# An antibody Fv against 5-carboxymethyl-2-hydroxymuconate Delta-isomerase

The starting design is an antibody Fv whose heavy chain (HC) sits on two helical stretches of this bacterial isomerase, while its light chain (LC) reaches the neighbouring loops. All structures and outcomes here are computational predictions, and none comes from an assay.

Target: MPHCIVEYTDNLGPEVGIRDLLEKVAAKFRDSDGVFPTGGIRVRAIRLTEYVIADGMADDAFVNVTAKIGPGRDPAFKKRFFSELFSVVKEHLQPVFDTRSFALSLYVEEADENGSYKENNIHARLKNRHQQL

Starting design: VH: DVQLQESGPSLVKPSQTLSLTCSVTGDSISSGAWSWIRKFPGNRLEYMGYVHGSGSTAYNPSLKSRISITRDTSKNQYYLDLNSVTTEDTATYYCANLIRFYWGQGTLVTVSA VL: DIVLTQSPATLSVTPGNSVSLSCRASQSIRKSLHWYQQKSHESPRLLIKFASKLASGIPSRFSGSGSGTDFTLSINSVETEDFGMYFCQQSLENPATFGGGTKLEIK

The two are predicted to dock like this:
Amino acid sequence: MPHCIVEYTDNLGPEVGIRDLLEKVAAKFRDSDGVFPTGGIRVRAIRLTEYVIADGMADDAFVNVTAKIGPGRDPAFKKRFFSELFSVVKEHLQPVFDTRSFALSLYVEEADENGSYKENNIHARLKNRHQQL
Amino acid sequence: DVQLQESGPSLVKPSQTLSLTCSVTGDSISSGAWSWIRKFPGNRLEYMGYVHGSGSTAYNPSLKSRISITRDTSKNQYYLDLNSVTTEDTATYYCANLIRFYWGQGTLVTVSA
Amino acid sequence: DIVLTQSPATLSVTPGNSVSLSCRASQSIRKSLHWYQQKSHESPRLLIKFASKLASGIPSRFSGSGSGTDFTLSINSVETEDFGMYFCQQSLENPATFGGGTKLEIK
């Protein structure tokens, strides 16, 4: 774990590069000094076809990013890491801000360990790959 | 003050690979999407595809089996390779950024025996 | 692919008169429609972005309107420098597509 969900409105067009944004987000989670193990990283997008923005009178767009992480991370680490993640996302989407009306947000949610159920053998695949090299 | 400039051969023989370079000044190609577009005789424009600064690509499905778009961020250049060309590939080729609306001057490439 | 149909193919006008150029999309592209001018041996020049937003450095005699499938480029009081080709382009779906163009020529 982490999960990171990128919800985006379908009026952004293909050259905004949502797939490339997902790869940048995943790379940022891998670059966490081991806080977020690689085998737990799951970044995805949801293309939105039904939405109303603001007064409903314009062709506005938005991206919302939700990060779901385990509890117990150091608060100073979380503030720095997610500020940096927001900067990565904003830099990628800056051309959208420059050319149309657009809203961007990032929310961080923490899972309750008592309500968390997991099984993941991707960690083993990654460990076996390194051991065979 | 951003400039895109196409370079490469003006004549290519059928069945060969058409290879072009776009040199970008005034902006970094390390982010954003960088495209190739061609204009056929008769003024029909065709979008070919893009490369993102990360190296990710998307292509026009009509060209997907023949096209490769790559980049070199250290040179601030991106490239078009179009395989197995025919005379129908004769066109003016443009490099462009369609989000920021940058266009190169275009280069005419003739495919002829 | 989203087809953009421009009409008329050729438009002859006396300088000082006003004209309108049409672009029709085969399906809704909302406001993701851009207008370019291209003169002989030049690259496309952006006039209007997102159906109605005037690009930087473009004279106010150019304007755009429309949403969905029907779009119009208007030129009030055509000047001799305005003669050339005009293209619409959609940016909503891959592949990006262009209209067939309207040639604006002196009457």
């Amino acid at each position: 774990m982490p999960h990171c969900i990128v919800e985006y409105t379908d009026n952004l067009g293909p050259e905004v590069g949502i797939r490339d944004l997902l790869e940048k987000v995943a790379a940022k989670f891998r670059d966490s000094d081991g806080v977020f193990p690689t085998g737990g990283i799951r970044v995805r997008a949801i293309r939105l076809t039904e939405y109303v923005i603001a007064d409903g009178m314009a062709d506005d767009a938005f991206v919302n990013v939700t990060a779901k992480i385990g509890p117990g991370r150091d608060p100073a680490f979380k503030k720095r890491f997610f500020s940096e993640l927001f900067s990565v996302v904003k830099e990628h989407l800056q051309p959208v801000f420059d050319t149309r009306s657009f809203a961007l947000s990032l929310y961080v949610e923490e899972a309750d360990e008592n309500g968390s159920y997991k099984e993941n053998n991707i960690h083993a695949r990654l460990k076996n790959r390194h051991q065979q090299l | 003050d951003v400039q895109l400039q196409e370079s490469g051969p003006s004549l290519v023989k059928p069945s060969q690979t058409l290879s072009l370079t776009c040199s970008v000044t005034g902006d970094s190609i390390s982010s954003g999407a960088w495209s190739w577009i061609r204009k056929f005789p008769g003024n029909r424009l065709e979008y070919m595809g893009y490369v993102h600064g990360s190296g990710s690509t998307a292509y026009n499905p009509s060209l997907k089996s023949r096209i490769s778009i790559t980049r070199d961020t250290s040179k601030n250049q991106y490239y078009l390779d179009l395989n197995s060309v025919t005379t129908e590939d004769t066109a003016t080729y443009y490099c462009a950024n369609l989000i920021r609306f940058y266009w190169g001057q275009g280069t005419l490439v003739t495919v002829s025996a | 692919d989203i087809v953009l149909t421009q009409s008329p193919a050729t438009l002859s006008v006396t300088p000082g008169n006003s004209v309108s150029l049409s672009c029709r999309a085969s399906q809704s592209i909302r406001k993701s429609l851009h207008w370019y001018q291209q003169k002989s041996h030049e690259s496309p020049r952006l006039l209007i972005k997102f159906a109605s937003k005037l690009a930087s450095g473009i004279p106010s005699r150019f304007s755009g309107s429309g949403s969905g499938t029907d779009f119009t480029l208007s030129i009030n009081s055509v000047e001799t420098e305005d003669f050339g080709m005009y293209f619409c382009q959609q940016s909503l779906e891959n592949p990006a597509t262009f209209g067939g163009g309207t040639k604006l020529e002196i009457k």

Numbering runs sequentially along each chain, not by an antibody scheme, and residues without HC or LC belong to the target. The HC surrounds Glu15, hydrogen bonds to Asp20 and lies against Pro95. The LC meets Asp10, Pro14, Asp59 and Arg100. Each variant is made from, and compared with, the best design so far, called the parent.

## CDR-L3 beside Asp10 and Pro14

LC Leu92Lys replaces a leucine that packs against Asn11. The substitution is expected to enhance affinity, and the variant becomes the parent. The lysine forms a salt bridge with Asp10, and LC Glu93 gains one with Arg47. These pairings probably outweigh the cost of placing a positive charge near Arg47.

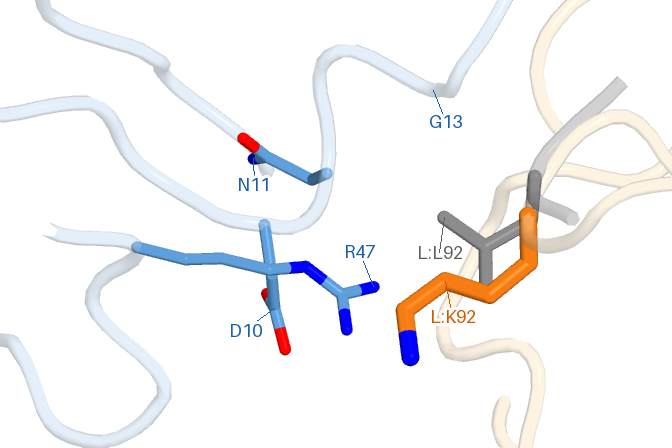
LC Leu92Lys near Asp10, Asn11 and Arg47, with the old side chain gray, the new one orange and target residues blue. Dashes in these pictures mark polar contacts in a single prediction; the description keeps to bonds found in a majority of the models.

LC Asn94Leu puts a hydrophobic side chain where asparagine rests on Pro14. The variant scores level with the parent, which stays. Leucine also touches Pro14, but the LC Glu93 salt bridge and a hydrogen bond from HC Tyr50 to the Pro14 backbone disappear, perhaps cancelling any packing benefit.

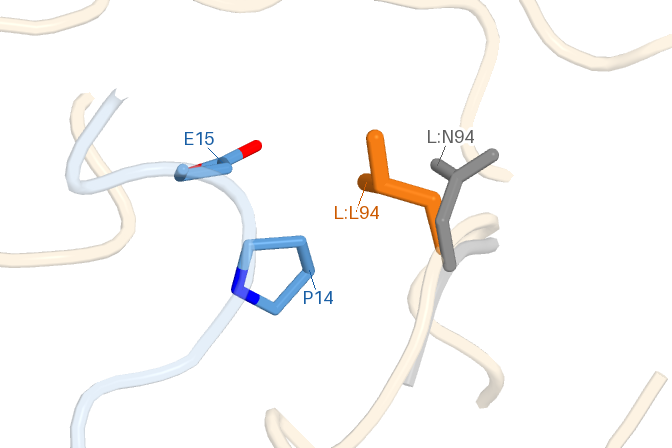
LC Asn94Leu beside Pro14 and Glu15.

## CDR-H1 and CDR-H2 around Asp20

HC Ser54Asp changes a serine that hydrogen bonds to Asp20. This is expected to reduce affinity sharply, and the serine stays. The model cannot place the variant reliably; repulsion between the two carboxylates is a likely cause.

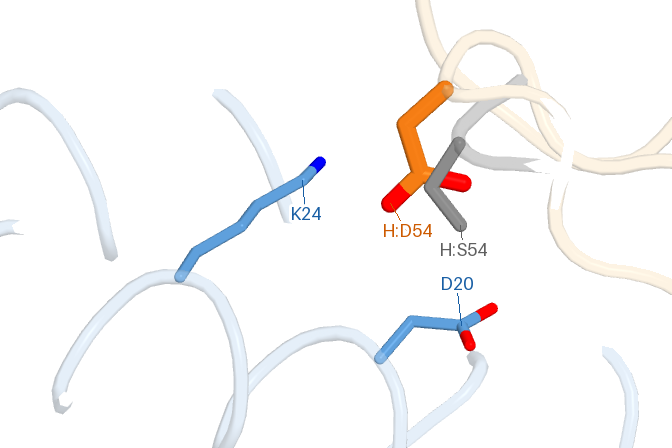
HC Ser54Asp near Asp20 and Lys24.

HC Ser54Asp returns together with HC Ala33Ser and HC His52Arg. In the parent, the alanine touches Glu15, while the histidine bonds to Asp20 and packs against it and His92. The combination scores below the parent and is dropped. HC Ser33 still touches Glu15, HC Arg52 bonds to the backbone of Glu15, Val16 and His92, and HC Asp54 pairs with Lys24. The arginine may temper the added negative charge, but neither position 52 nor 54 now engages Asp20, which could explain the deficit.

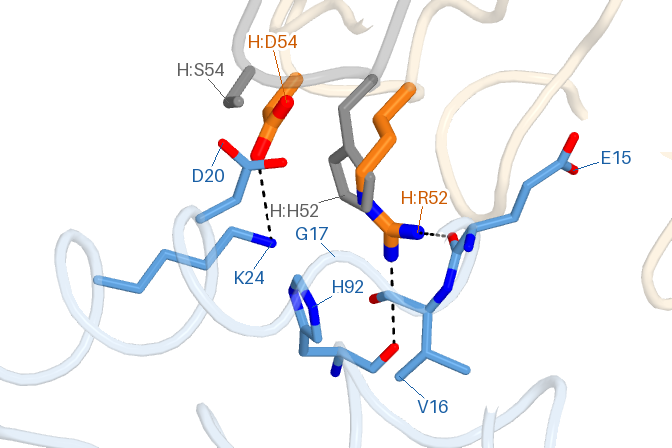
HC His52Arg and HC Ser54Asp with Glu15, Val16, Asp20, Lys24 and His92.

The next variant pairs HC His52Arg, at that same Asp20 and His92 contact, with HC Gly32Asn, where glycine makes no consistent contact. It scores above the parent, and both substitutions are carried forward. The asparagine packs on Pro95. The arginine bonds to the Glu15 and Val16 backbone and forms a salt bridge with Asp20, though Lys24 lies close. Either residue could supply the gain, since neither is tried alone.

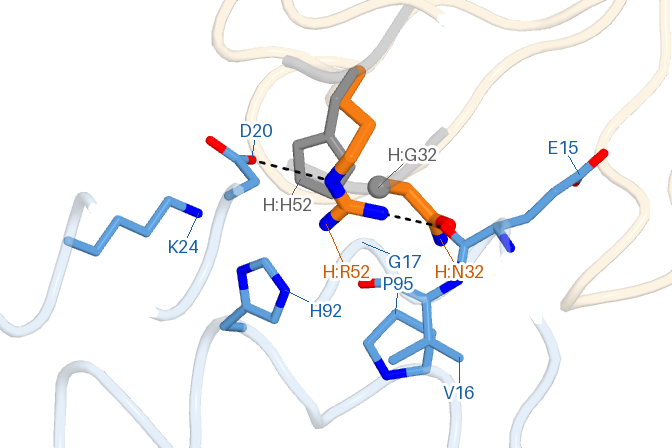
HC His52Arg and HC Gly32Asn with Glu15, Val16, Asp20 and Pro95.

## Asp98 to Arg100 and the light-chain rim

HC Arg100His, LC Lys31His and LC Phe50Trp come together. The HC arginine packs on Pro95 and Asp98 and forms a salt bridge with the latter; the LC lysine touches Asp59, and the phenylalanine lies against target Arg100. The trio is expected to enhance affinity and is adopted. HC His100 gives up the salt bridge but packs on Pro95, Asp98 and Thr99. Both LC positions keep their partners, and the LC Lys92 backbone gains a hydrogen bond to Arg47. Credit cannot be divided, but the Asp98 salt bridge appears dispensable.

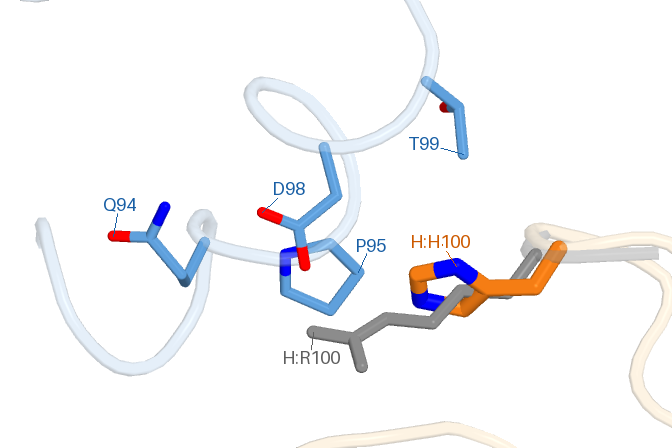
HC Arg100His beside Pro95, Asp98 and Thr99.

LC His31Lys, at the Asp59 contact, is combined with LC Asn94Leu, at the Pro14 contact. The pair scores far below the parent and is discarded. Both side chains keep their partners, and the HC gains some contacts with Glu15 and Gly17. However, the hydrogen bonds to the Pro14 backbone and Arg47 are lost, as is HC Ser56 packing on Asp20. Each residue was tolerated earlier, and the contacts do not readily explain so large a drop.

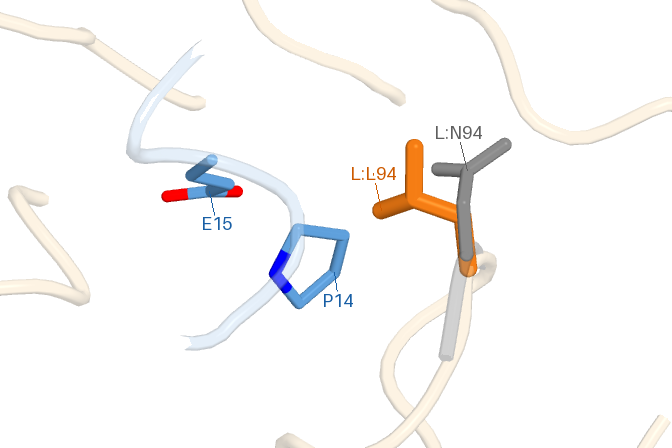
LC Asn94Leu next to Pro14 and Glu15.

LC Arg30Phe and LC Trp50Asp follow. The arginine pairs with Asp10, bonds to the Thr49 backbone and packs on Tyr51, while the tryptophan lies against target Arg100. A large reduction in affinity is expected, so the parent stands. No dependable pose emerges. Phenylalanine cannot make the arginine's polar contacts and aspartate offers little packing surface, so either might be responsible.

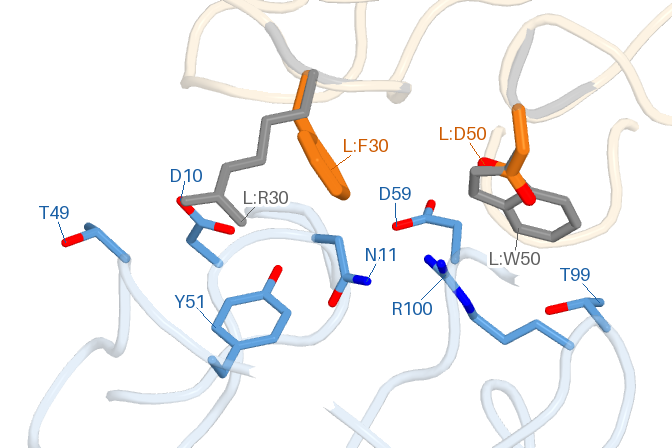
LC Arg30Phe and LC Trp50Asp laid onto the parent's pose, with Asp10, Thr49, Tyr51 and Arg100.

## CDR-H3 against Pro95

HC His100Trp enlarges the ring that touches Pro95, Asp98 and Thr99. This variant scores above the parent and takes its place. Tryptophan packs on Pro95 and Asp98 and hydrogen bonds to the Pro95 backbone, while framework LC Lys49 gains hydrogen bonds to Thr99. A broad ring carrying a hydrogen-bond donor seems well suited to this helical surface.

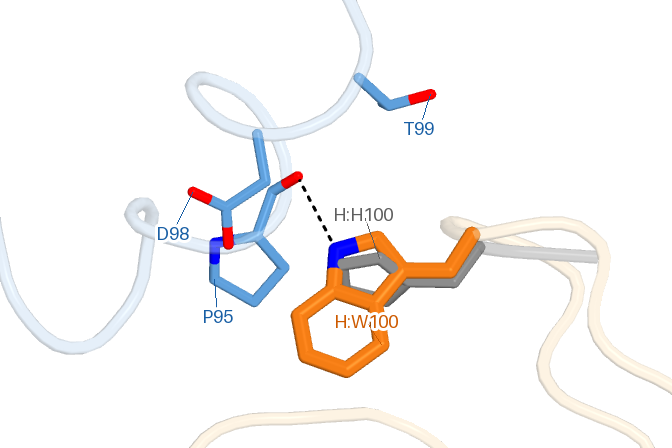
HC His100Trp with Pro95, Asp98 and Thr99.

HC Ile99Val removes one carbon from a side chain that contacts Glu15, Val16 and Pro95. The substitution is expected to reduce affinity greatly and is not kept. The binder's placement becomes uncertain, suggesting that isoleucine's full length is needed to span the two helical stretches.

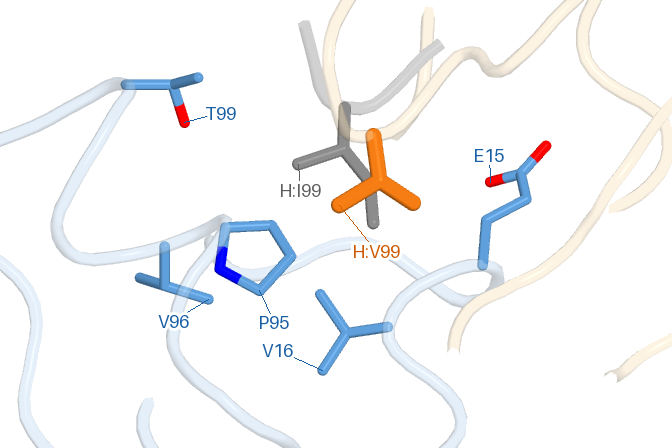
HC Ile99Val among Glu15, Val16, Pro95 and Val96.

## Charged contacts of CDR-L1 and CDR-L3

LC Arg30Ala, LC His31Arg and LC Glu93Ala alter, respectively, the contacts with Asp10, Thr49 and Tyr51, the packing on Asp59, and the salt bridge to Arg47. The variant falls far below the parent's score, and the parent is retained. The model gives no trustworthy arrangement. Removing two salt bridges at once is a plausible cause, though the effect of LC Arg31 cannot be separated.

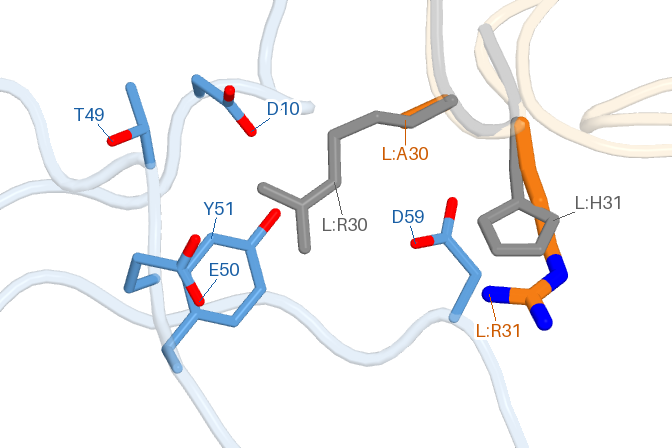
LC Arg30Ala and LC His31Arg laid onto the parent's pose, with Asp10, Thr49, Tyr51 and Asp59.

## Across both chains, from Pro14 to Arg100

HC Ser56Tyr joins LC Trp50Phe and LC Ser91Asn. The HC serine packs on Asp20, the tryptophan on target Arg100, and the LC serine only grazes Gly13 and Pro14. Together they are expected to enhance affinity, giving a new parent. Tyrosine covers both Arg19 and Asp20, phenylalanine keeps the Arg100 contact, and asparagine remains peripheral, now also brushing Glu15. HC Leu98 packs on Glu15 as well. The tyrosine's wider coverage may help, but no variant isolates it.

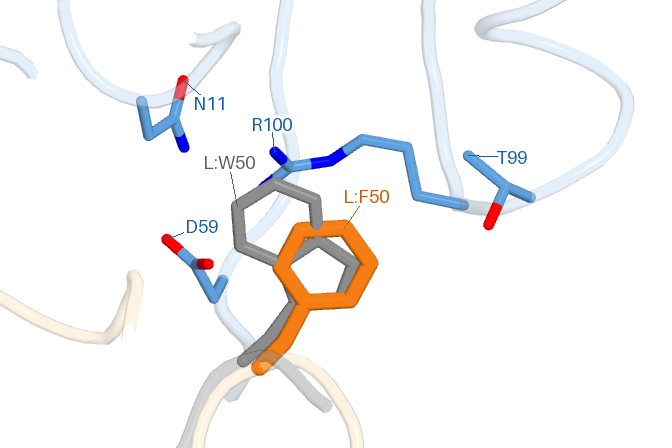
LC Trp50Phe with Asp59, Thr99 and Arg100.

HC Ser31Arg and HC Leu98Ser replace a serine hydrogen bonded to Glu91 and a leucine packed on Glu15. This pair scores below the parent and is set aside. The arginine merely skims Glu91, His92, Gln94 and Pro95, forming no salt bridge, while the new serine still touches Glu15. The lost hydrogen bond, the smaller packing surface or both may account for the decline.

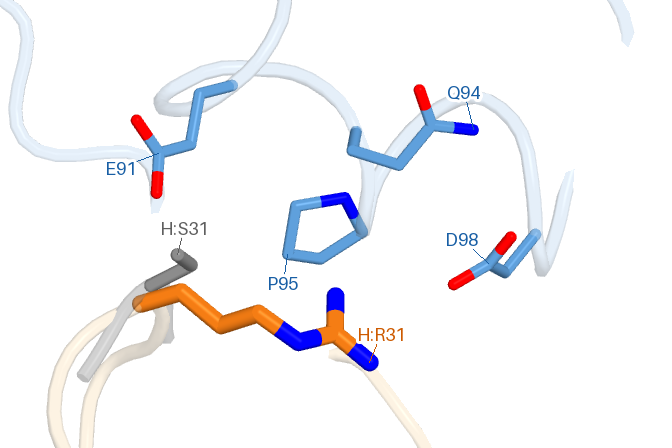
HC Ser31Arg near Glu91, Gln94 and Pro95.

HC Tyr50Ser is tried with LC Asn91Phe and LC Lys92Ser. The tyrosine packs on Pro14 and Glu15 and bonds to the Pro14 backbone, the asparagine lightly touches Gly13 through Glu15, and the lysine pairs with Asp10. Expected affinity drops steeply, leaving the parent unchanged. No pose is well defined. The variant removes an aromatic contact and a salt bridge while adding bulk nearby, and any of these could matter.

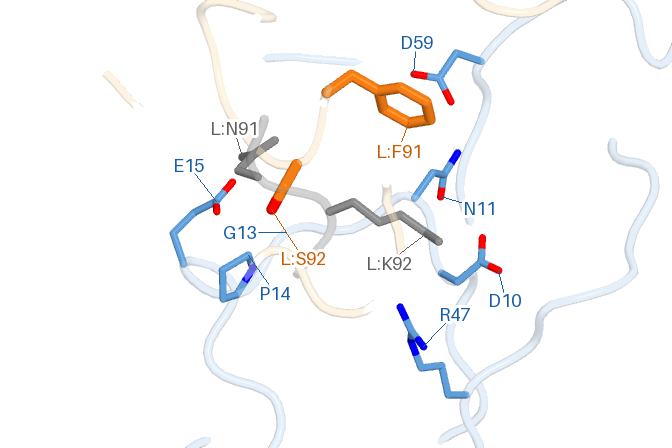
LC Lys92Ser and LC Asn91Phe with Asp10, Pro14, Glu15 and Arg47.

## The whole interface

The best design is the variant that introduced HC Tyr56. Relative to the start, it carries HC Gly32Asn, His52Arg, Ser56Tyr and Arg100Trp, and LC Lys31His, Ser91Asn and Leu92Lys. It scores far above the start, and its interface is predicted with confidence.

Final design: VH: DVQLQESGPSLVKPSQTLSLTCSVTGDSISSNAWSWIRKFPGNRLEYMGYVRGSGYTAYNPSLKSRISITRDTSKNQYYLDLNSVTTEDTATYYCANLIWFYWGQGTLVTVSA VL: DIVLTQSPATLSVTPGNSVSLSCRASQSIRHSLHWYQQKSHESPRLLIKFASKLASGIPSRFSGSGSGTDFTLSINSVETEDFGMYFCQQNKENPATFGGGTKLEIK

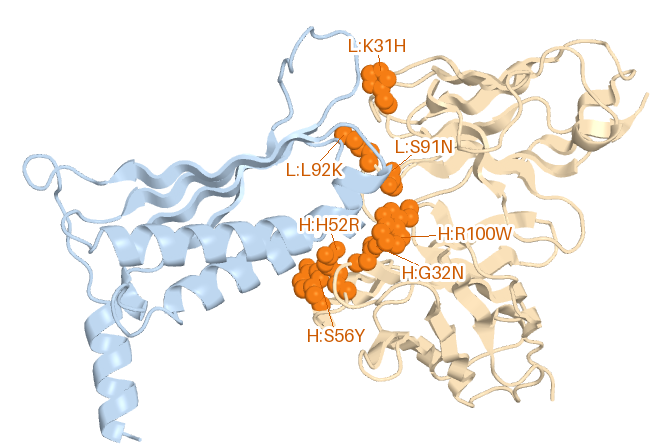
The final complex, with the target pale blue, the binder pale orange and side chains that differ from the start as orange spheres.

The predictions favor close packing over Pro14, Glu15, Val16 and Pro95, with isoleucine at HC 99 and tryptophan at HC 100, supported by HC Tyr47, Tyr50 and Leu98. Around Asp20 they favor positive or neutral partners: HC Arg52, Ser54 and Tyr56. At the LC rim, the preferred designs offer LC Arg30 and Lys92 to Asp10, LC Glu93 to Arg47, and an aromatic ring at LC 50 to target Arg100. Support is most direct for HC Ser54, Ile99 and Trp100 and for LC Lys92, each compared through a single substitution. The predictions argue against aspartate at HC 54, shortening HC Ile99, and combinations that strip away the LC salt bridges or the central packing.